# Designing a two-helix binder for a putative homing endonuclease

The target is a putative homing endonuclease from Candidatus Woesebacteria bacterium RBG_13_36_22. The surface addressed here is awkward because it is mixed: greasy patches lie beside charged side chains of both signs, and exposed loops run between short helices. A binder must bury nonpolar surface, answer the charges and satisfy the polar backbone of the loops, all at once.

Everything below is computed, not measured: the structures are models, and each change in binding is a structure prediction model's judgment of that variant's interface.

Target sequence: MKIDRAKVYDKYGGHCAYCGVIITIKQMQVDHLWPLCLSYRLPEVNLNRSENLMPSCRKCNNHKHRMQLEMWRSELALQVTRLRKNTQFDRALRFGQVKITECRIVFYFESVIGV

Starting binder sequence: MSKKKKLSKKEKKEKKKIIKEKFDIYADLQAEKLKVIKKFKKKAKKNGKLSKKDKAEAESKLDKFNAALRILDLAMQDLLYQIFPDQ

This is the structural model for those sequences.
Amino acid sequence: MKIDRAKVYDKYGGHCAYCGVIITIKQMQVDHLWPLCLSYRLPEVNLNRSENLMPSCRKCNNHKHRMQLEMWRSELALQVTRLRKNTQFDRALRFGQVKITECRIVFYFESVIGV
Amino acid sequence: MSKKKKLSKKEKKEKKKIIKEKFDIYADLQAEKLKVIKKFKKKAKKNGKLSKKDKAEAESKLDKFNAALRILDLAMQDLLYQIFPDQ
């Protein structure tokens, strides 16, 4: 299997497909939207199609890990709920040091963010 | 009703075929969406910004692509769960 890293990098103009942070090609991780670990269960599905390959920053790649995209979106949507159970975060909320913004999780590759 | 049932070898093979078909459509739509994103980003770079009208058009097209892609993704996940319920 051979992945053209430059082609993947150029898909979103040097931005992480998920959070949109600018990365160098050296910093880029190549992520499979549908995870490569499914290859042994779905051998007839070509998971290495370029359309399934996304440029990612290390932080997004590490957090998404092997999750399918919609599962990962759900996990991201729960982050604030989990933080509210932390006593330090809850105290910061009560004393007005933090404000919670309700928003939907939208990835960089899903929008024209920054245009 | 979330209880999974045992699938025959033939049923699993048919569902895997459907996953492949949906994945290929999913990938084709991702390619078309990328073309739309690149078109509008190039236009924004040439003109210094994306006009209000062009931004609304781009968002409308991307909303349609994203809705279709999500439906395909969830359908493929449901099929995968039916084949491999312990995942």
């Amino acid at each position: 299997m051979k992945i053209d890293r430059a082609k993947v990098y150029d898909k979103y103009g040097g931005h992480c497909a998920y959070c949109g942070v600018i990365i160098t090609i050296k910093q880029m991780q190549v992520d499979h939207l549908w995870p490569l670990c499914l290859s042994y269960r779905l051998p007839e599905v070509n998971l290495n199609r370029s359309e399934n390959l996304m440029p990612s920053c290390r932080k997004c790649n590490n957090h998404k890990h092997r999750m399918q995209l919609e599962m990962w979106r759900s996990e991201l949507a729960l982050q604030v709920t989990r933080l509210r159970k932390n006593t330090q975060f809850d105290r910061a909320l009560r004393f007005g040091q933090v404000k919670i913004t309700e928003c939907r999780i939208v990835f960089y590759f899903e929008s024209v963010i920054g245009v | 009703m979330s209880k999974k049932k045992k699938l025959s070898k033939k049923e699993k093979k048919e569902k895997k075929k459907i996953i492949k078909e949906k994945f290929d459509i999913y990938a084709d739509l991702q390619a078309e969406k990328l073309k739309v994103i690149k078109k509008f980003k190039k236009k924004a770079k040439k003109n210094g910004k994306l006009s209000k009208k062009d931004k609304a058009e781009a968002e409308s097209k991307l909303d349609k692509f994203n809705a279709a892609l999500r439906i395909l993704d969830l359908a493929m996940q449901d099929l995968l769960y039916q084949i491999f319920p312990d995942q």

Target residues W34, L38, L42, V45 and L47 form the main nonpolar region. Around it sit the charges of R41, E44, R49, E51 and E70, and farther along lies the stretch from F109 to I113. The binder is a minibinder that meets this surface with two helices. Helix 1 sets F23 among W34, V45, N46, L47 and N52, and pairs D24 and D28 with R49. Helix 2 lays L80 on L38 and L42, and M76 on W34. This design was the first reference.

## Y26F

In helix 1, binder Y26 became phenylalanine. The computed grip of the Y26F variant on the target neither tightened nor loosened, so the reference stayed. Y26 had packed on target W34; F26 still did, and also reached L33. The ring survived and only the hydroxyl went, which probably explains the small effect, since that hydroxyl made no listed contact with the target.

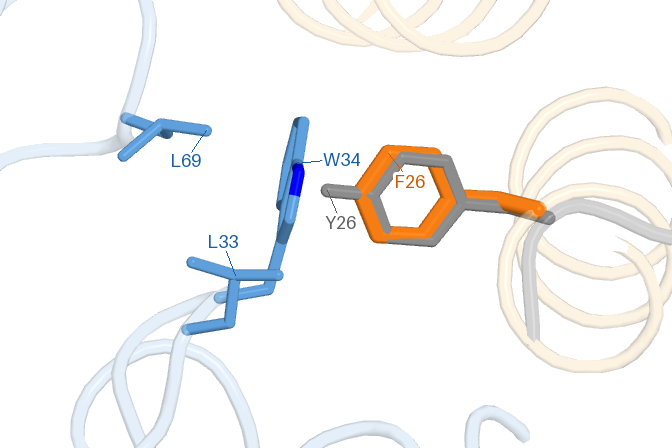
Close-up of Y26F with target residues L33, W34 and L69. Here and below, any dashes link polar atoms that lie close in one sampled model; the text goes by what most predictions agree on, which may be fewer bonds.

## Y26L

The same position then received leucine. Binding-wise, the Y26L variant was predicted to be unchanged, and the reference was kept. L26 made only light contact with target W34, and binder K41 lost its packing on V115. An aromatic ring at 26 therefore seems dispensable in the model, perhaps because other binder side chains also cover W34.

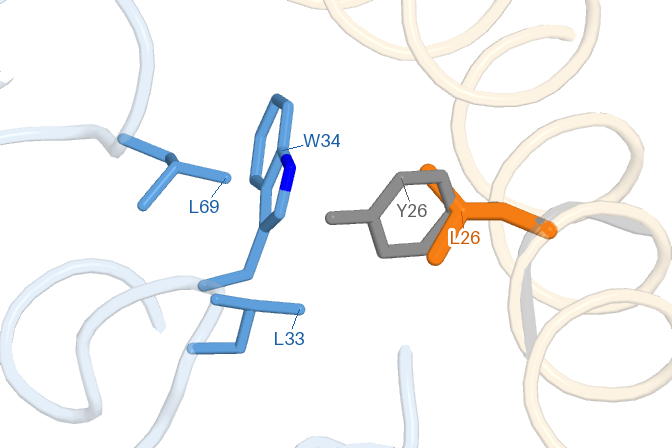
Close-up of Y26L with target residues L33, W34 and L69.

## K20Y + F23Y + Q77K

Two helix 1 residues became tyrosine, and Q77 in helix 2 became lysine. By the model's reckoning, this mutant was a far weaker binder than the reference, which was retained. In the reference, K20 lay against target E44 and V45, F23 filled the pocket around W34, V45 and L47, and Q77 touched W34 and Q68. The model could not place the mutant reliably, so there are no new contacts to interpret. One possible reason is the polar hydroxyl brought by F23Y into a largely nonpolar pocket, but the three mutations cannot be separated.

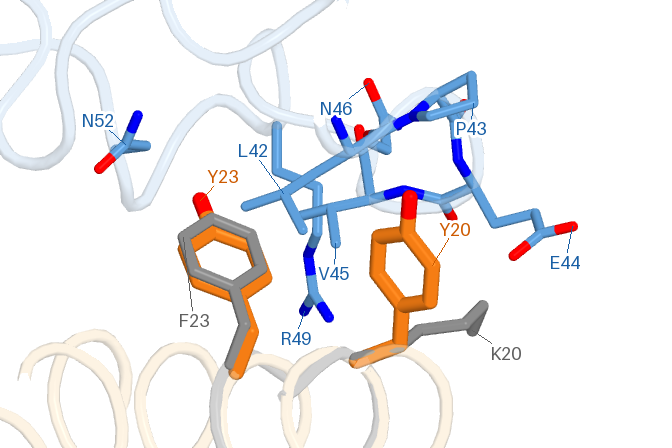
Close-up of F23Y and K20Y, with the variant laid onto the earlier design's pose and target residues L42, P43, E44, V45, N46, R49 and N52.

## D28I + A31N + M76W

Helix 1 took isoleucine at 28 and asparagine at 31, while helix 2 took tryptophan at 76. Our model suggests that this combination hindered recognition of the target, and the reference was not replaced. D28 lost its salt bridge with target R49, and I28 found no lasting partner. N31 touched E51 only lightly, as A31 had. W76 spread over W34, P35, L38 and Q68, but binder D73 lost its hydrogen bond to W34 and A27 its packing on R49. The lost charge pairing is a plausible cause, though the mutations were made together.

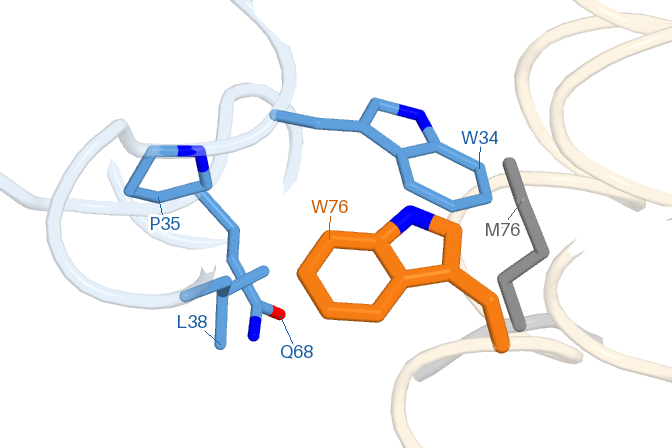
Close-up of M76W with target residues W34, P35, L38 and Q68.

## L74A

In helix 2, leucine 74 was cut back to alanine. The predicted grip of the L74A variant on the target neither tightened nor loosened, and the reference stood. L74 had packed on target E70; A74 made no steady contact. Binder D73 also moved out of E70's reach, losing both some packing and an unfavorable closeness of like charges. A nonpolar side chain against a glutamate probably had little to lose.

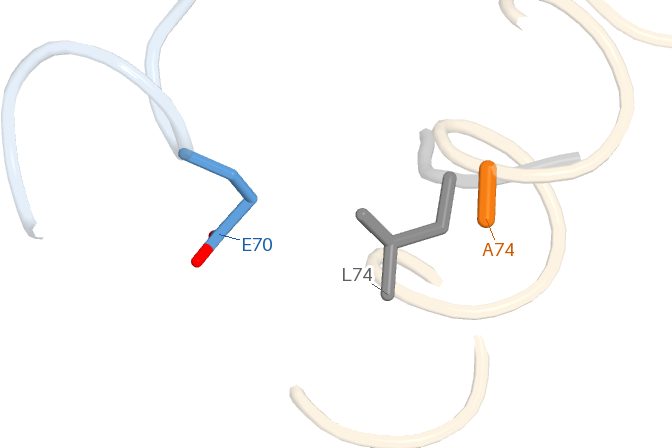
Close-up of L74A with target residue E70.

## Q77L

Position 77 in helix 2 was changed to leucine. Binding-wise, the Q77L variant was expected to be unchanged, and the reference carried on. Q77 had packed on target W34 and Q68; L77 kept Q68 but exchanged W34 for M71. One nonpolar contact replaced another, which may be why the prediction did not move.

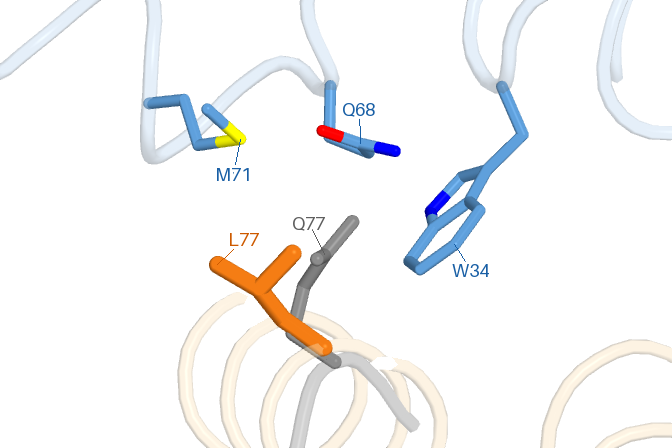
Close-up of Q77L with target residues W34, Q68 and M71.

## K38Y + R70N + F84Q

These mutations fell in helix 1, helix 2 and the C-terminal loop. By the model's reckoning, the mutant was as good a binder as the reference, which was kept. Y38 lost the contact K38 had made with target K11, and Q84 lost F84's packing on R41. N70 still lay against E70 but gave up R70's salt bridge. Binder L34 also left K11 and Y12, while K16 gained E44 and F23 gained R49. These gains may have offset the losses, but the contacts cannot settle it.

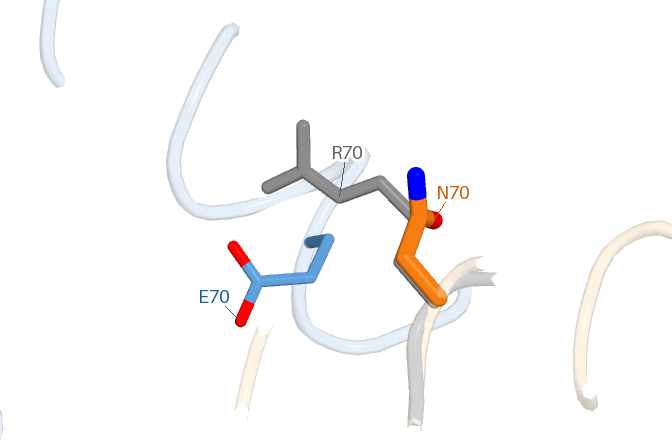
Close-up of R70N, with the old binder laid onto the new pose and target residue E70.

## Q77T

Position 77 was now given threonine, a smaller side chain that is still polar. Our model suggests that Q77T enhanced recognition of the target, and this mutant became the reference. T77 touched target W34, Q68 and M71 only lightly, so its own contacts do not account for the gain. Nearby, binder Y81 came to pack on M71, and D73 was no longer crowded against the like-charged E70. The smaller residue may have let the helix settle better, but that is only an inference; L74A also relieved the crowding at E70, without benefit.

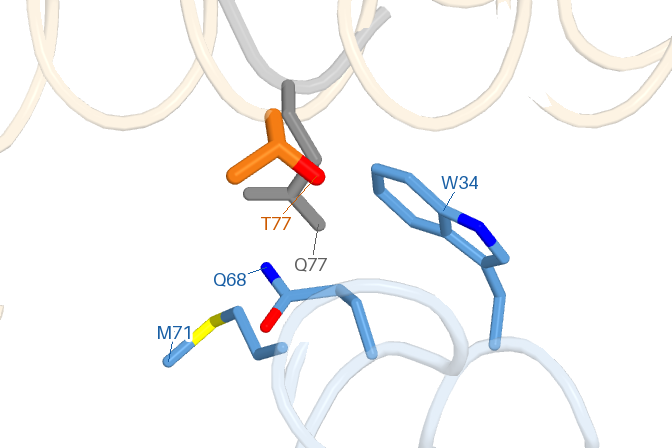
Close-up of Q77T with target residues W34, Q68 and M71.

## I37Q + E59M + R70K

Helix 1 took glutamine at 37, and helix 2 took methionine at 59 and lysine at 70. The modelled grip of this variant on the target tightened, and it became the new reference. I37 had only brushed target F109, S111 and V112, whereas the Q37 side chain hydrogen-bonded to the backbone of F109 and S111. M59 made light contact with V112, where E59 had no steady partner. K70 still packed on E70, without the salt bridge listed for R70. A polar side chain meeting exposed backbone is a reasonable source of the gain, but it was not isolated from the other two mutations.

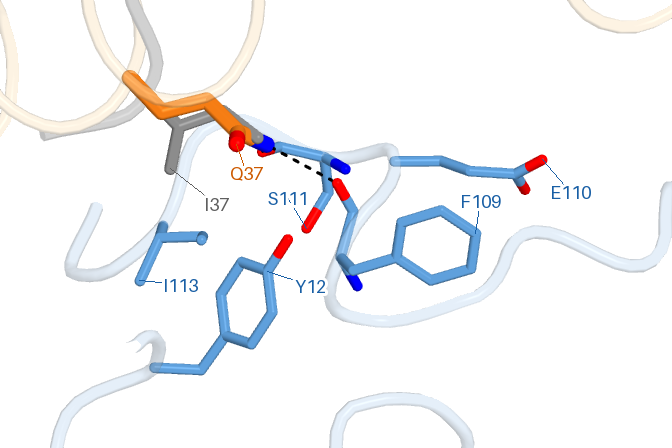
Close-up of I37Q with target residues Y12, F109, E110, S111 and I113.

## Q30I + M59K + L80Y

This mutant changed helix 1 at position 30 and helix 2 at 59 and 80. Binding-wise, it was predicted to be unchanged, and the reference remained in place. I30 packed on target E51 instead of lightly touching several residues. K59 lost M59's faint contact with V112. Y80 gave up L38 but held L42, and added packing and a hydrogen bond to R41. Tyrosine can combine ring contact with polar bonding, which may have balanced what was lost.

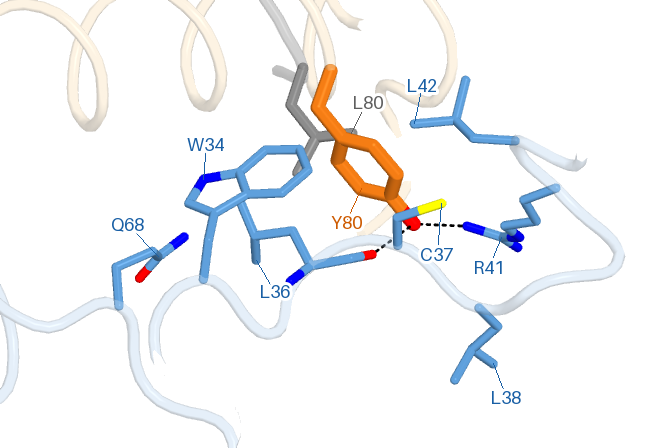
Close-up of L80Y with target residues W34, L36, C37, L38, R41, L42 and Q68.

## K55R

In helix 2, lysine 55 became arginine. By the model's reckoning, the K55R variant was as good a binder as the reference, which did not change. K55 had no steady target contact, and R55 only grazed V112 and I113. The positive charge was preserved, and these nonpolar neighbors offer it no partner.

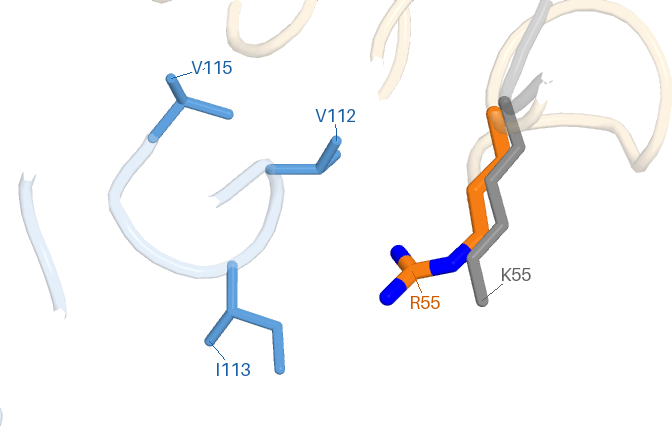
Close-up of K55R with target residues V112, I113 and V115.

## F84Y

In the C-terminal loop, phenylalanine 84 gained a hydroxyl. Our model suggests that F84Y did not affect recognition of the target, so the reference was left alone. Y84 still packed on R41 and its side chain added a hydrogen bond to that residue's backbone, while binder K16 lost its packing on L42. The new bond may simply have been offset by that loss.

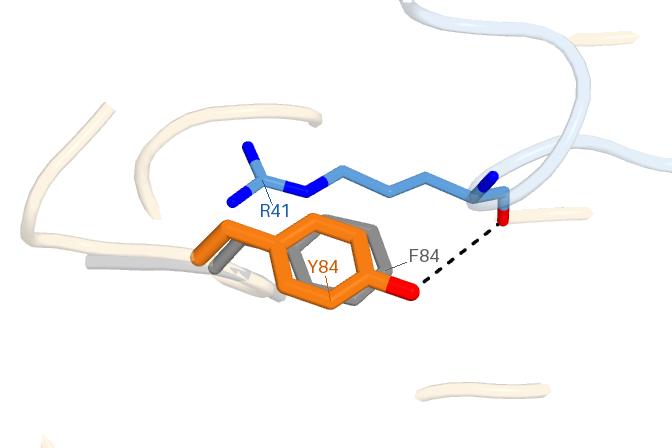
Close-up of F84Y with target residue R41.

## Q30I

The helix 1 mutation at position 30 was now made alone. The computed grip of the Q30I variant on the target neither tightened nor loosened, and the reference persisted. As before, I30 packed on target E51, where Q30 had lightly touched L33, E51, M54 and F109. Binder Q87 gained a hydrogen bond to R41. An isoleucine against a glutamate has little to offer beyond simple packing, which may be why nothing improved.

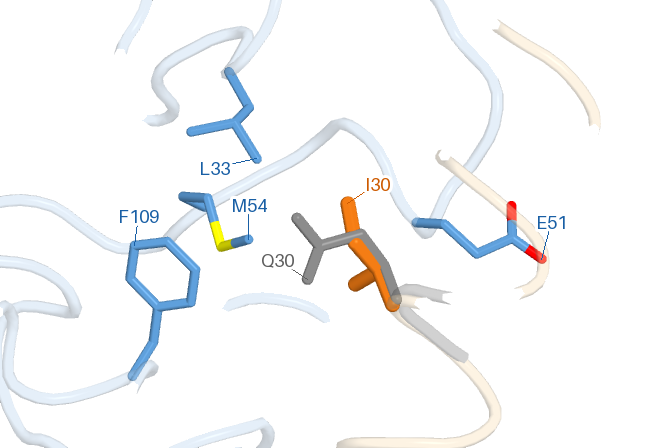
Close-up of Q30I with target residues L33, E51, M54 and F109.

## K33M

In helix 1, lysine 33 became methionine. Binding-wise, the K33M variant was predicted to be unchanged, and the reference was retained. Both side chains packed on target F109, so the lysine's charge appears to matter less here than its length. New hydrogen bonds from binder D73 to the backbone of L69 and from Q87 to R41 brought no predicted benefit.

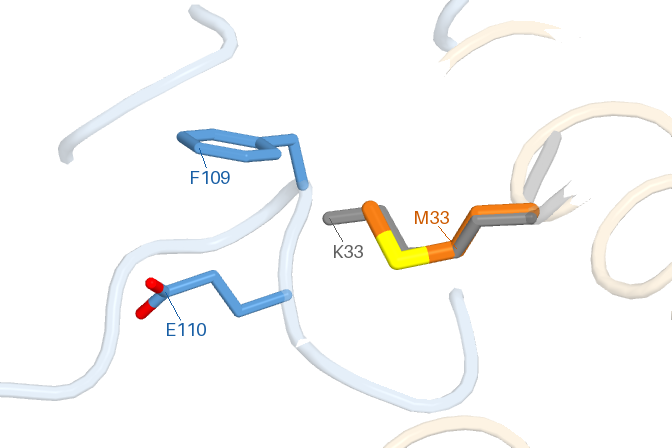
Close-up of K33M with target residues F109 and E110.

## F23I + Q30F + Q37L

All three mutations lay in helix 1. By the model's reckoning, this mutant was a far weaker binder than the reference, which was kept. F23 had filled the pocket formed by target W34, V45, N46, L47 and N52, and Q37 had hydrogen-bonded to the backbone of F109 and S111. The model again gave no reliable placement, so the new contacts are unknown. Losing the ring at 23 and the polar group at 37 could both have contributed; no single mutation can be blamed.

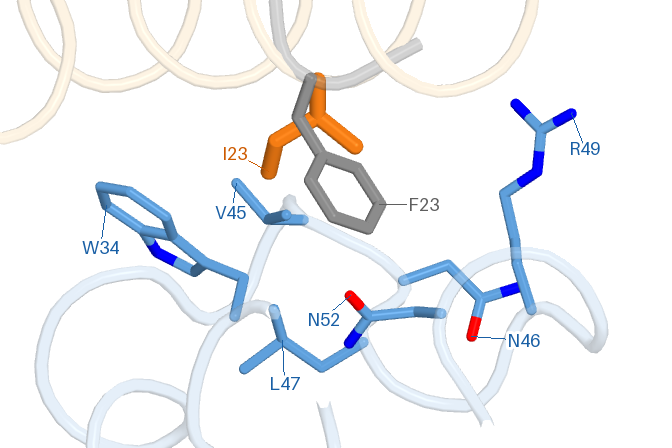
Close-up of F23I, with the variant laid onto the earlier design's pose and target residues W34, V45, N46, L47, R49 and N52.

## D24I + D28S + F84R

Two helix 1 aspartates were replaced, and the loop phenylalanine became arginine. Our model suggests that this combination hindered recognition of the target, and the reference held. Both salt bridges with target R49 vanished: I24 merely grazed it, and S28 had no steady contact. R84 packed on R41 but put two positive charges close together. Binder K16 gained a hydrogen bond to the backbone of R41, while F23 lost N46. Poorer charge matching fits the result, though the shares of the three mutations remain unknown.

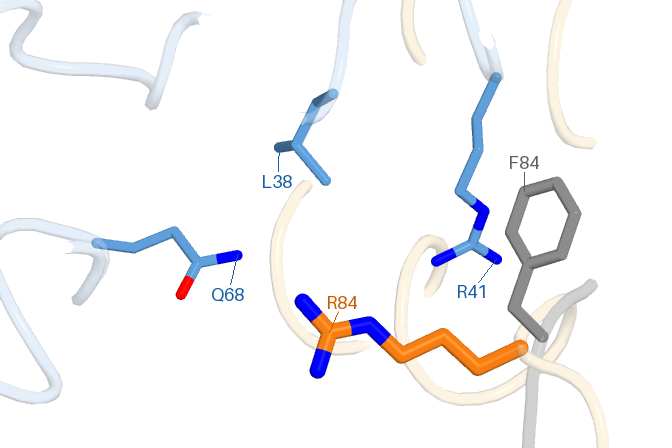
Close-up of F84R with target residues L38, R41 and Q68.

## K70R

Helix 2 position 70 went back to arginine. The predicted grip of the K70R variant on the target neither tightened nor loosened, leaving the reference in place. R70 packed on target E70 as K70 had, but also sat near the positive charges of R73 and R104. Either basic residue seems to suit E70. This also hints that R70K added little to the earlier gain it shared with I37Q and E59M.

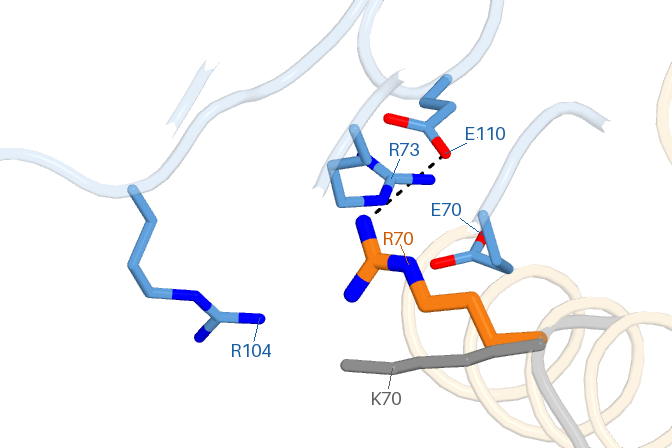
Close-up of K70R with target residues E70, R73, R104 and E110.

## D24N + A68K + L80Y

This mutant changed helix 1 at position 24 and helix 2 at 68 and 80. Binding-wise, it was expected to be unchanged, and the reference was not displaced. N24 exchanged the salt bridge with target R49 for a hydrogen bond, while D28 remained available to pair with it. K68, like A68, had no steady target contact. Y80 kept L38 and L42 and added packing and a hydrogen bond to R41, but binder K20 lost V45. Retained polar contact with R49 may explain why neutralizing D24 was tolerated.

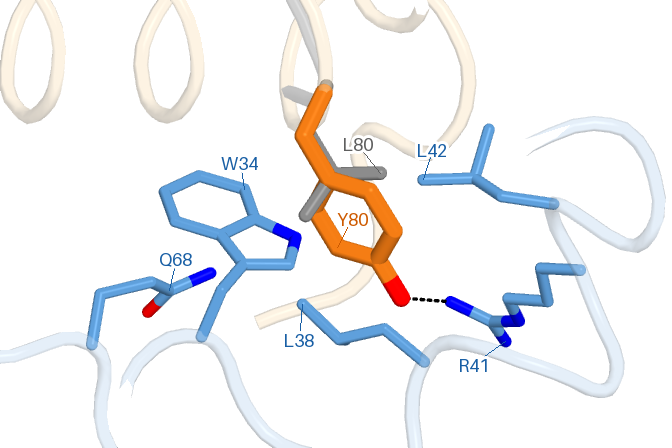
Close-up of L80Y with target residues W34, L38, R41, L42 and Q68.

## The best design

The best design by prediction carries I37Q, E59M, R70K and Q77T relative to the start.

Final binder sequence: MSKKKKLSKKEKKEKKKIIKEKFDIYADLQAEKLKVQKKFKKKAKKNGKLSKKDKAEAMSKLDKFNAALKILDLAMTDLLYQIFPDQ

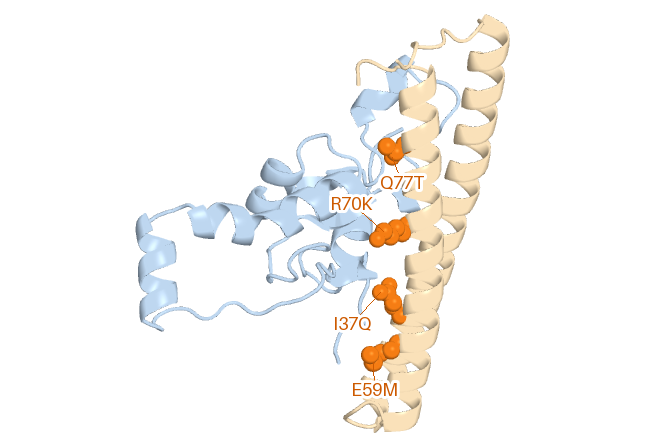
The whole final complex, with the target in pale blue, the binder in pale orange and the side chains that differ from the start as orange spheres.

## What this target wants from a binder

The predictions favor keeping phenylalanine at binder position 23, in the pocket around target W34, V45 and L47. Both mutants that changed it fell far, although each carried other mutations. They also favor acidic residues facing R49. Asparagine at 24 was tolerated with D28 intact, but both mutants lacking D28 were weaker, again in combination.

At position 37, a polar side chain able to hydrogen-bond to the backbone of F109 and S111 looks worthwhile: glutamine arrived with a gain, and leucine appeared in a mutant that fell far. At 77, small threonine was favored over glutamine, while leucine brought no gain and lysine appeared only in a failing combination.

Elsewhere the model was permissive. Position 80 accepted leucine or tyrosine over L38, R41 and L42, and position 26 accepted tyrosine, phenylalanine or leucine near W34. Position 70 can be lysine or arginine beside E70, and position 33 needs only something that packs on F109. At 84, an aromatic residue suits R41, though glutamine was tolerated in combination; a positive charge there is best avoided, with the caution that arginine was tested only alongside the loss of both aspartates.

The broader lesson is that an added contact did not reliably bring a predicted gain. The predictions favor protecting the F23 pocket and the charge pairing at R49 first, then seeking polar partners for exposed backbone.